Today's target is an SRPBCC domain-containing protein from the bacterium Sporocytophaga. Proteins of this superfamily typically fold around a deep cavity that can hold small molecules.

Here is the target sequence: MAKTKIIGETKDAGFQFGLRKTFNIPYEEVWDFMFSANGLKLWLGLLANELAEKEYYKTKEGTEGEIRLIKEHSHIRLTWKKKGWDNVSQLQVRIISNNGKTVISFHHDHLLDGDQRSEMDVHWNRVMEKISKELENKS

The site is one face of a sheet plus a nearby loop. The strands supply F17 to T22, K54, R68 to R77, Q92 to N98 and V103 to D109; the loop runs from I7 to Q16. Much of this surface is basic, with R20, K21, K54, K71, R77 and R94, but there are acidic spots at D12 and D109 and greasy ones at L19, I96 and V103.

The binder is a minibinder of 81 residues, and it starts as: DAENARILRRLRRIIARLRRINKRLFRRLVRLGLIPDTQDSPANFNDILDTLELQVEVKYGPDPDGPVDFLYDYDYYYYYQ

Backbone model:
């Protein structure tokens, strides 16, 4: 009998969760929103300082980590330790063009177990709904 | 369609192979003392592969939106705790 992996389980990166959504909105507008104060508040949290590569961050909500990479007009990679967690995870946010549309992609890995993965599944879906409301609400 | 599925499977296998090569090469070069044991070089290459994986899935995959499982054959963030 072939061994079946548990949903989200990886060989070397703990548990992972990914979520993406395509918007009929120009790339620059989506990028500028996601890295604006309002956008960052939605997906990362309230920051005291601007994001800077290789620097520690901590949000008012208690999320903390290190900004590992910021690649302008491509993606950000950061570590993510939620308040109350004993472990550090990793989050990547990518924004890419596809046939004149723009895709936002969340990729969360090094999650401790299926419970953390399920928690982040709920979280990123809620975040994506809020982002969709902001980006697709033109008023 | 069936052609997109075939292209997707082939490209995913290539990306997975490249991840394994990157991890093995980096570990060997560090062991030999030819490069320092830092995260920058393997992390940058893995970032490229992660971007390619997303682009390939978006272009050739059957459902462009929603939950995804990214390909991990190795811990490409092996220095990450």
């Amino acid at each position: 009998m072939a061994k079946t992996k548990i949903i989200g389980e990886t060989k070397d990166a703990g548990f992972q969760f990914g979520l993406r959504k395509t918007f009929n909105i120009p790339y620059e507008e989506v990028w500028d929103f996601m890295f604006s104060a309002n956008g960052l508040k939605l997906w990362l949290g309230l920051l005291a300082n601007e994001l800077a590569e290789k620097e520690y961050y901590k949000t008012k909500e208690g999320t903390e980590g290190e900004i590992r990479l910021i690649k302008e007009h491509s993606h950000i990679r950061l570590t993510w330790k939620k308040k109350g967690w004993d472990n550090v995870s990793q989050l990547q946010v990518r924004i890419i063009s596809n046939n004149g549309k723009t895709v936002i992609s969340f990729h969360h890995d090094h999650l401790l177990d299926g419970d953390q993965r399920s928690e982040m599944d709920v979280h990123w879906n809620r975040v994506m709904e809020k982002i969709s409301k902001e980006l697709e609400n033109k008023s | 369609d069936a052609e997109n599925a075939r292209i997707l499977r082939r490209l995913r296998r290539i990306i997975a192979r490249l991840r394994r090569i990157n991890k093995r090469l980096f570990r060997r070069l560090v062991r030999l003392g030819l490069i320092p044991d830092t995260q920058d070089s393997p992390a940058n290459f893995n970032d490229i592969l992660d971007t390619l994986e997303l682009q390939v899935e978006v272009k050739y995959g059957p459902d462009p939106d929603g939950p995804v499982d990214f390909l991990y054959d190795y811990d490409y963030y092996y220095y990450y705790q």

Its second helix lays D47, D50, T51, L54 and V58 across the target's strands. A short strand, G66 to V68, pairs backbone to backbone with target G18 and R20. The loop after it brings F70 and Y72 to target Q16 and H107, while K23, on the first helix, pairs with target D12. Everything I describe, poses and rankings alike, is computed from predicted structures and their interfaces; nothing here is measured at the bench.

The first round carries one substitution, P64->I, in the binder's loop just before the short strand. It ranks higher than the start and becomes the current lead. Residue 64 bonds to target R20 through its backbone both before and after, so the new side chain adds no direct contact. The pose shifts around it: binder D65 gives up its contacts with target T22 and forms a salt bridge with K21. That pairing of opposite charges may be part of the gain.

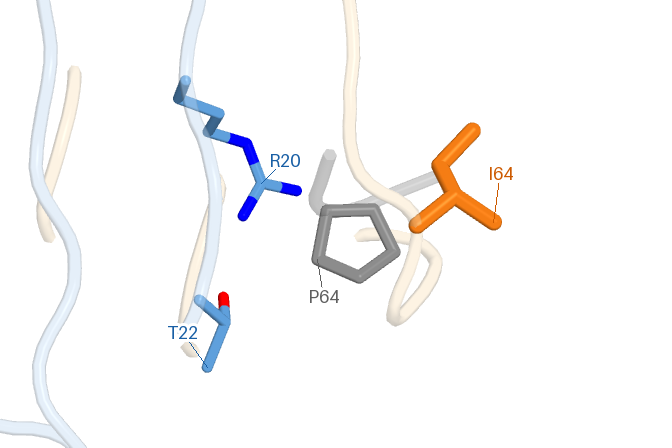
Close-up of P64->I, with the old side chain in gray, the new one in orange and target residues R20 and T22 in blue. Each close-up shows one of several predicted models, with close polar atoms joined by dashes; the text goes by what most predictions agree on, which may be fewer bonds.

Next comes Y76->D, on the binder's third helix. By the score it is level with the current lead, which stays as it is. Y76 has no steady contact with the target; D76 forms a salt bridge with target K5. The charges match, but a lone pair at the edge, exposed to water, probably adds little.

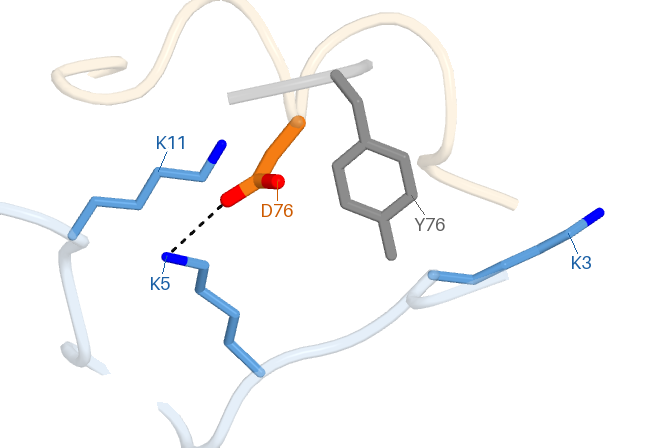
Close-up of Y76->D, with target residues K3, K5 and K11.

The following round holds D50->N, on the second helix. The model sees no real difference, and the lead is unchanged. D50 hydrogen-bonds to target Q92, and N50 does the same. Q92 is polar but uncharged, so either side chain can plausibly satisfy it.

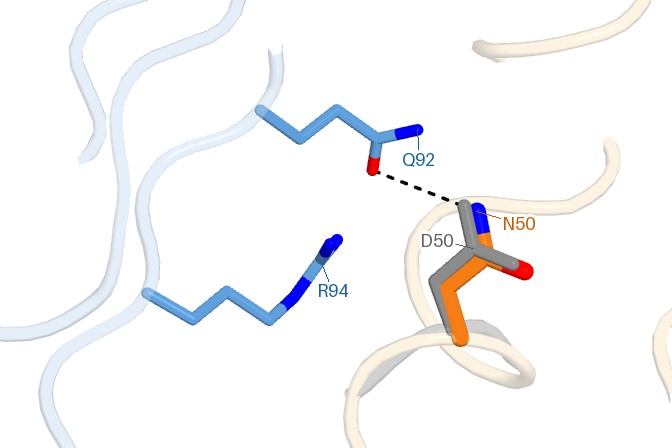
Close-up of D50->N, with target residues Q92 and R94.

Now two substitutions arrive together: L54->F on the second helix and Y72->R in the loop after the strand. The pair ranks about even with the current lead, so it is not carried forward. L54 rests on target R94, I96 and S105; F54 keeps R94 and S105 but trades I96 for H107. Y72 sits against target A13, while R72 makes a salt bridge with D109. Elsewhere, binder R27 loses its salt bridge with target D12 as D47 gains one with R94. Gains and losses seem to offset each other.

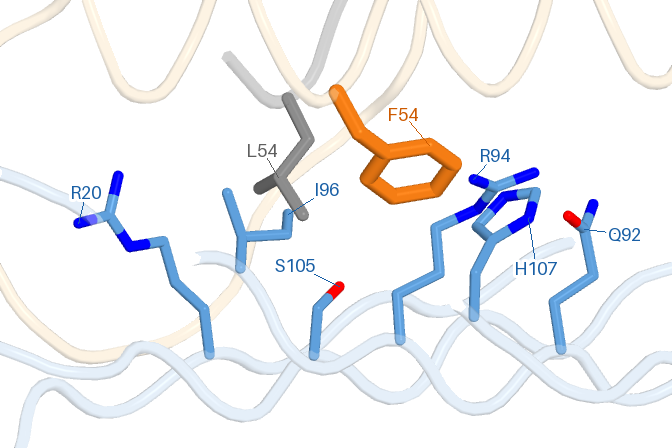
Close-up of L54->F, with target residues R20, Q92, R94, I96, S105 and H107.

Position 54 returns in the next round as L54->E, together with D69->E in the loop. This double change is more likely to bind, by the model, and it becomes the current lead. L54 offers only a greasy surface to R94, I96 and S105. E54 forms salt bridges with target R20 and R94 and a hydrogen bond with S105. E69 makes only light contact with K5, G8 and Q16, where D69 has nothing steady. An acid between two arginines is a natural fit, though the two substitutions are never tested apart, so the credit stays shared.

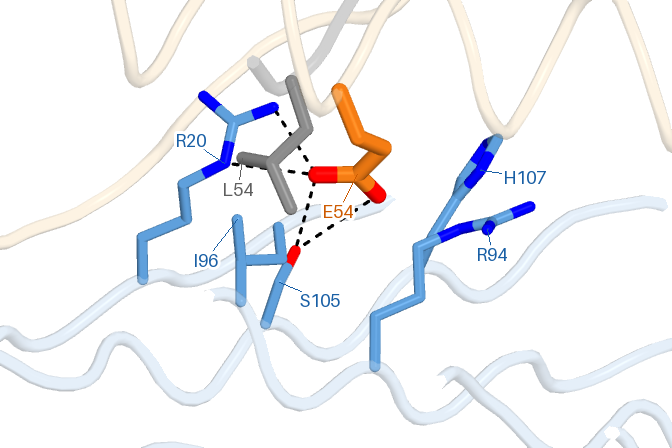
Close-up of L54->E, with target residues R20, R94, I96, S105 and H107.

T51->S, on the second helix, is paired with V68->E, on the short strand. This pair ranks far lower, and the lead holds. In the lead, T51 hydrogen-bonds to target R94, while V68 pairs its backbone with G18 and lies against G18 and R20. With both changes, the model can no longer place the binder reliably, so there are no new contacts to read. Putting a charge where a small greasy side chain sits may be the larger insult, but the pair can't settle that.

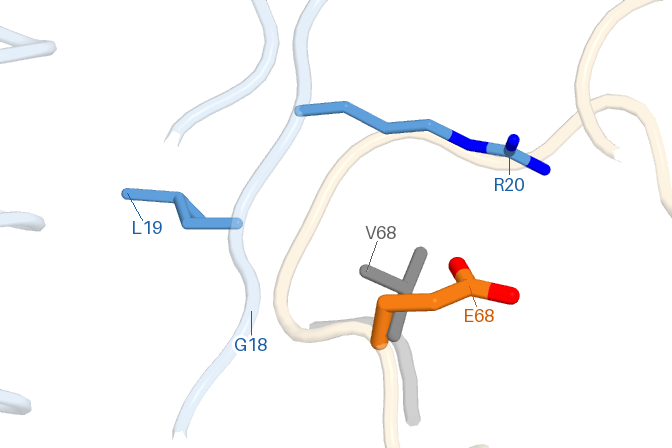
Close-up of V68->E, with target residues G18, L19 and R20.

Another pair follows: V68->L on the strand and F70->T in the loop just after it. It is inferior by the score, and the lead stays. L68 keeps everything V68 has, both the backbone pairing with G18 and the packing on G18 and R20. F70 is different: it touches G18 and H107 and its backbone bonds to Q16, whereas T70 holds nothing steady. Threonine is probably too small to replace the ring, although D50 also loses target Q92 as the pose moves.

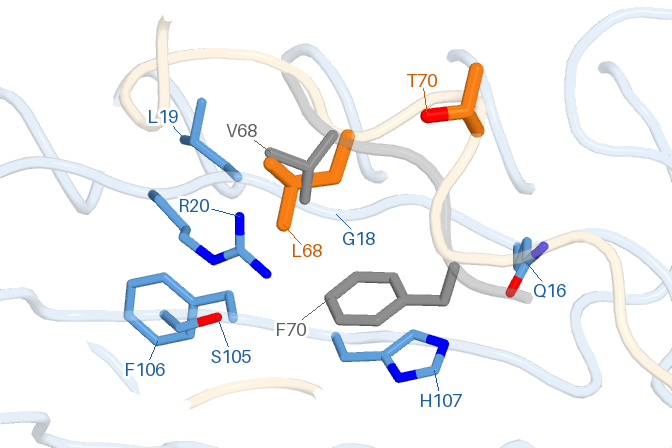
Close-up of V68->L and F70->T, with target residues Q16, G18, L19, R20, S105, F106 and H107.

In the next round, G66->R on the strand comes with F70->L. The combination ranks lower, and the lead is kept. G66 pairs its backbone with target R20; R66 loses that and forms a salt bridge with D121 instead. L70, like T70, has no steady contact. The pose shifts, and the salt bridges from D40 to K54 and from E54 to R94 disappear. A bulky, charged arginine may not suit a spot where glycine pairs so closely, but the blame can't be divided.

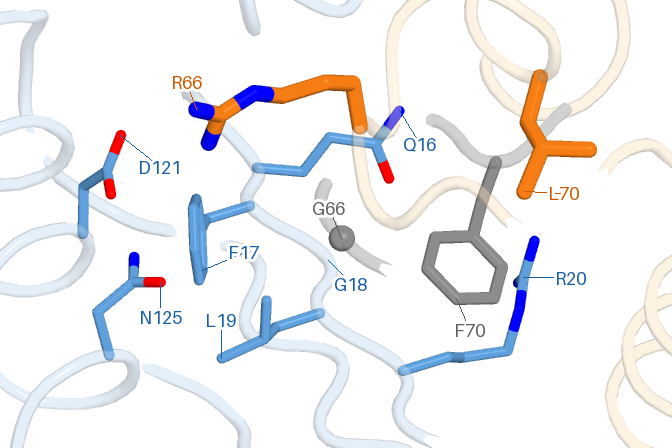
Close-up of G66->R and F70->L, with target residues Q16, F17, G18, L19, R20, D121 and N125.

D73->F is a single substitution, further along the same loop. It is less likely to bind, by the model, so the lead does not change. D73 lies against target K11, though close to the like-charged D12. F73 finds no steady partner, and both the D50 contacts with Q92 and the Y72 contact with A13 are lost. Swapping an acid for a neutral ring gives up the charge attraction to K11, which may explain some of the drop.

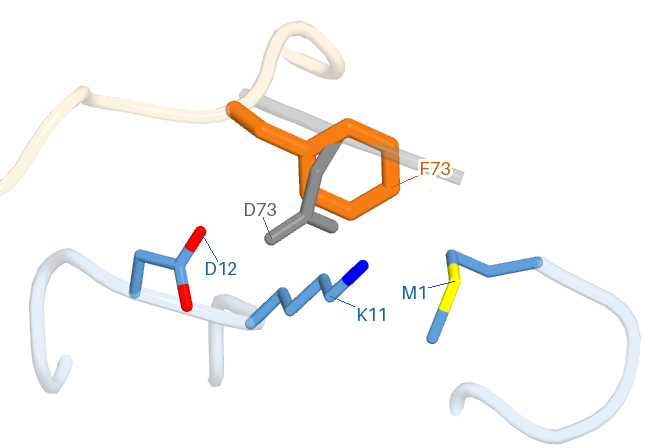
Close-up of D73->F, with target residues M1, K11 and D12.

Here F70 changes alone, F70->N. The score puts it below the current lead, which remains. The packing on G18 and H107 goes, as does the backbone bond to Q16, leaving N70 with a faint touch on Q16. Binder L71 picks up H107, and D65 turns from K21 to T22, without rescuing the ranking. Asparagine is polar and has no aromatic ring, so it likely can't cover H107 as phenylalanine does.

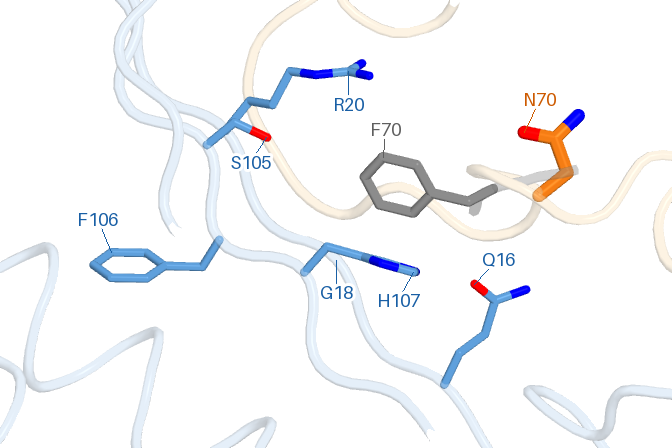
Close-up of F70->N, with target residues Q16, G18, R20, S105, F106 and H107.

Q39->P sits in the loop between the binder's first two helices. It is superior by the score and becomes the current lead. The contacts say little about why: Q39 has no steady partner, and P39 only grazes target R68. Proline is stiffer than glutamine, which might steady the loop, but that is a guess.

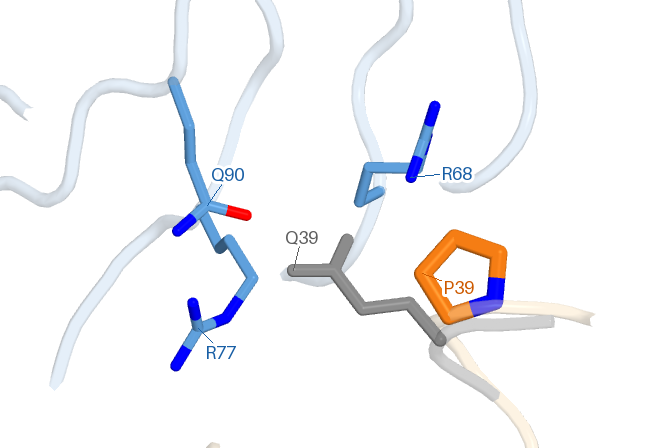
Close-up of Q39->P, with target residues R68, R77 and Q90.

N44->D lies in that same loop. It ranks lower, and the lead stands. Neither N44 nor D44 has a steady contact with the target, and no other contact changes, so the interface offers no explanation.

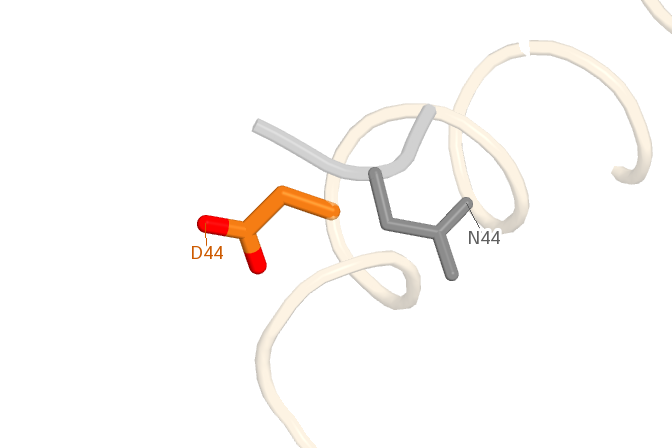
Close-up of N44->D, the old binder laid onto the new pose, with no target residue close enough to be drawn.

The next pair is D40->M, in the loop before the second helix, and F70->Q. It falls far below the lead, which is kept. D40 holds a salt bridge with target K54; M40 has no charge and no steady contact. Q70 keeps only a weak touch on Q16, losing H107. The pose shifts, and K23 lets go of D12 while D47 lets go of R77. Losing an acid beside a lysine and an aromatic ring together plausibly costs a lot, in shares we can't assign.

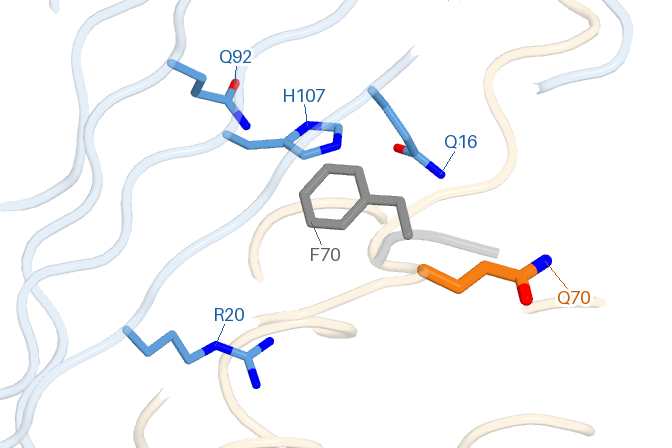
Close-up of F70->Q, with target residues Q16, R20, Q92 and H107.

Two acids change next: D50->S on the second helix and D63->I in the loop. The result is far less likely to bind, by the model, and the lead remains. In this lead D50 does more than before, with a salt bridge to target R77 as well as its bond to Q92. S50 merely brushes Q92 and R94. I63 gains packing on V103, where D63 has only a slight touch on T22, but V58 loses V103 and D65 loses K21. Serine is short and uncharged, so it can't replace the pairing with R77; how much I63 matters is unclear.

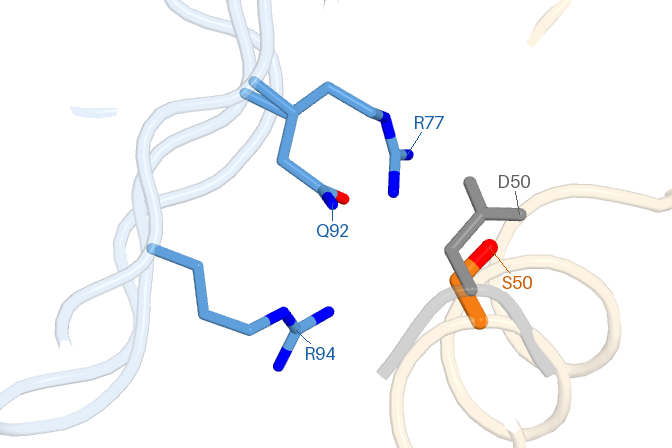
Close-up of D50->S, with target residues R77, Q92 and R94.

P67->V falls in the middle of the short strand. It ranks on a par with the lead, so the lead is unchanged. P67 lightly touches target F17, G18 and L19, and V67 settles on F17. D40 gains a salt bridge with R68, while D65 loses the one with K21. Both side chains are small and greasy, which fits the near tie.

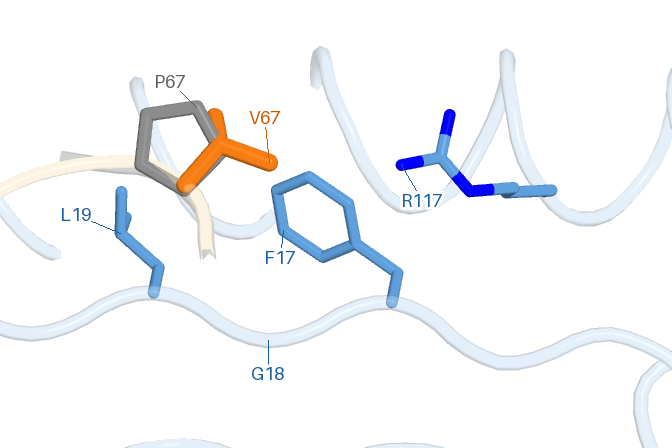
Close-up of P67->V, with target residues F17, G18, L19 and R117.

Then comes F70->G, on its own. It ranks lower, and the lead is not replaced. G70 has no side chain to lay on H107, and only a slight touch on Q16 is left. Nearby, Y72 loses both its bond to and its packing on target D109. The missing ring is the likeliest reason.

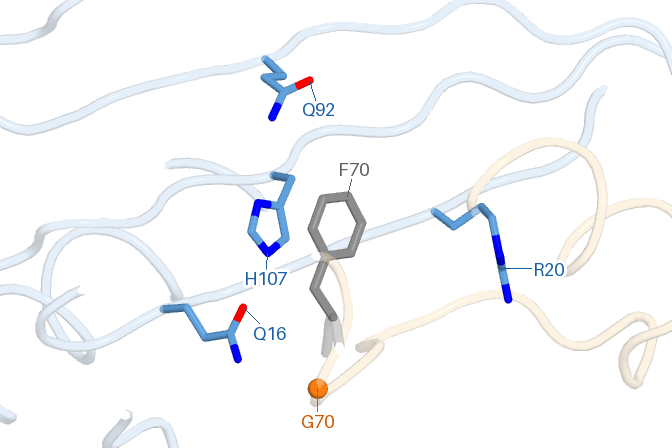
Close-up of F70->G, with target residues Q16, R20, Q92 and H107.

That was the last round. The best design is the lead set by Q39->P, which also carries P64->I, L54->E and D69->E. It ranks far higher than the start, and its predicted interface is confident.

The final sequence reads: DAENARILRRLRRIIARLRRINKRLFRRLVRLGLIPDTPDSPANFNDILDTLEEQVEVKYGPDIDGPVEFLYDYDYYYYYQ

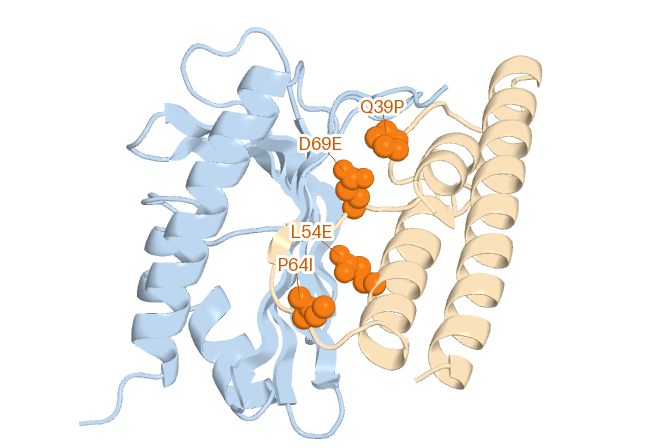
The whole final complex, target in pale blue and binder in pale orange, with the side chains that differ from the start as orange spheres.

So what does this target want from a binder? The predictions favor acids facing its basic strands. D47 meets K71 and R77, D50 meets R77 and Q92, E54 meets R20, and D40 meets K54. At 50, asparagine holds even in an early lead, before the R77 salt bridge appears; serine goes with a large drop, though D63->I comes with it. At 54, glutamate arrives with a gain shared with D69->E.

Keep an aromatic ring at 70. Threonine, leucine, asparagine, glutamine and glycine all rank lower there, and asparagine and glycine do so alone. Keep 68 small or medium and greasy: leucine preserves the contacts of valine, while glutamate appears in a failed pair. Glycine at 66 looks worth keeping, with the doubt that its only replacement came alongside a change at 70. At 73, an acid near K11 is favored over phenylalanine.

Finally, watch the residues that never touch the target. Q39->P helps and N44->D hurts, by the model, and the contacts explain neither.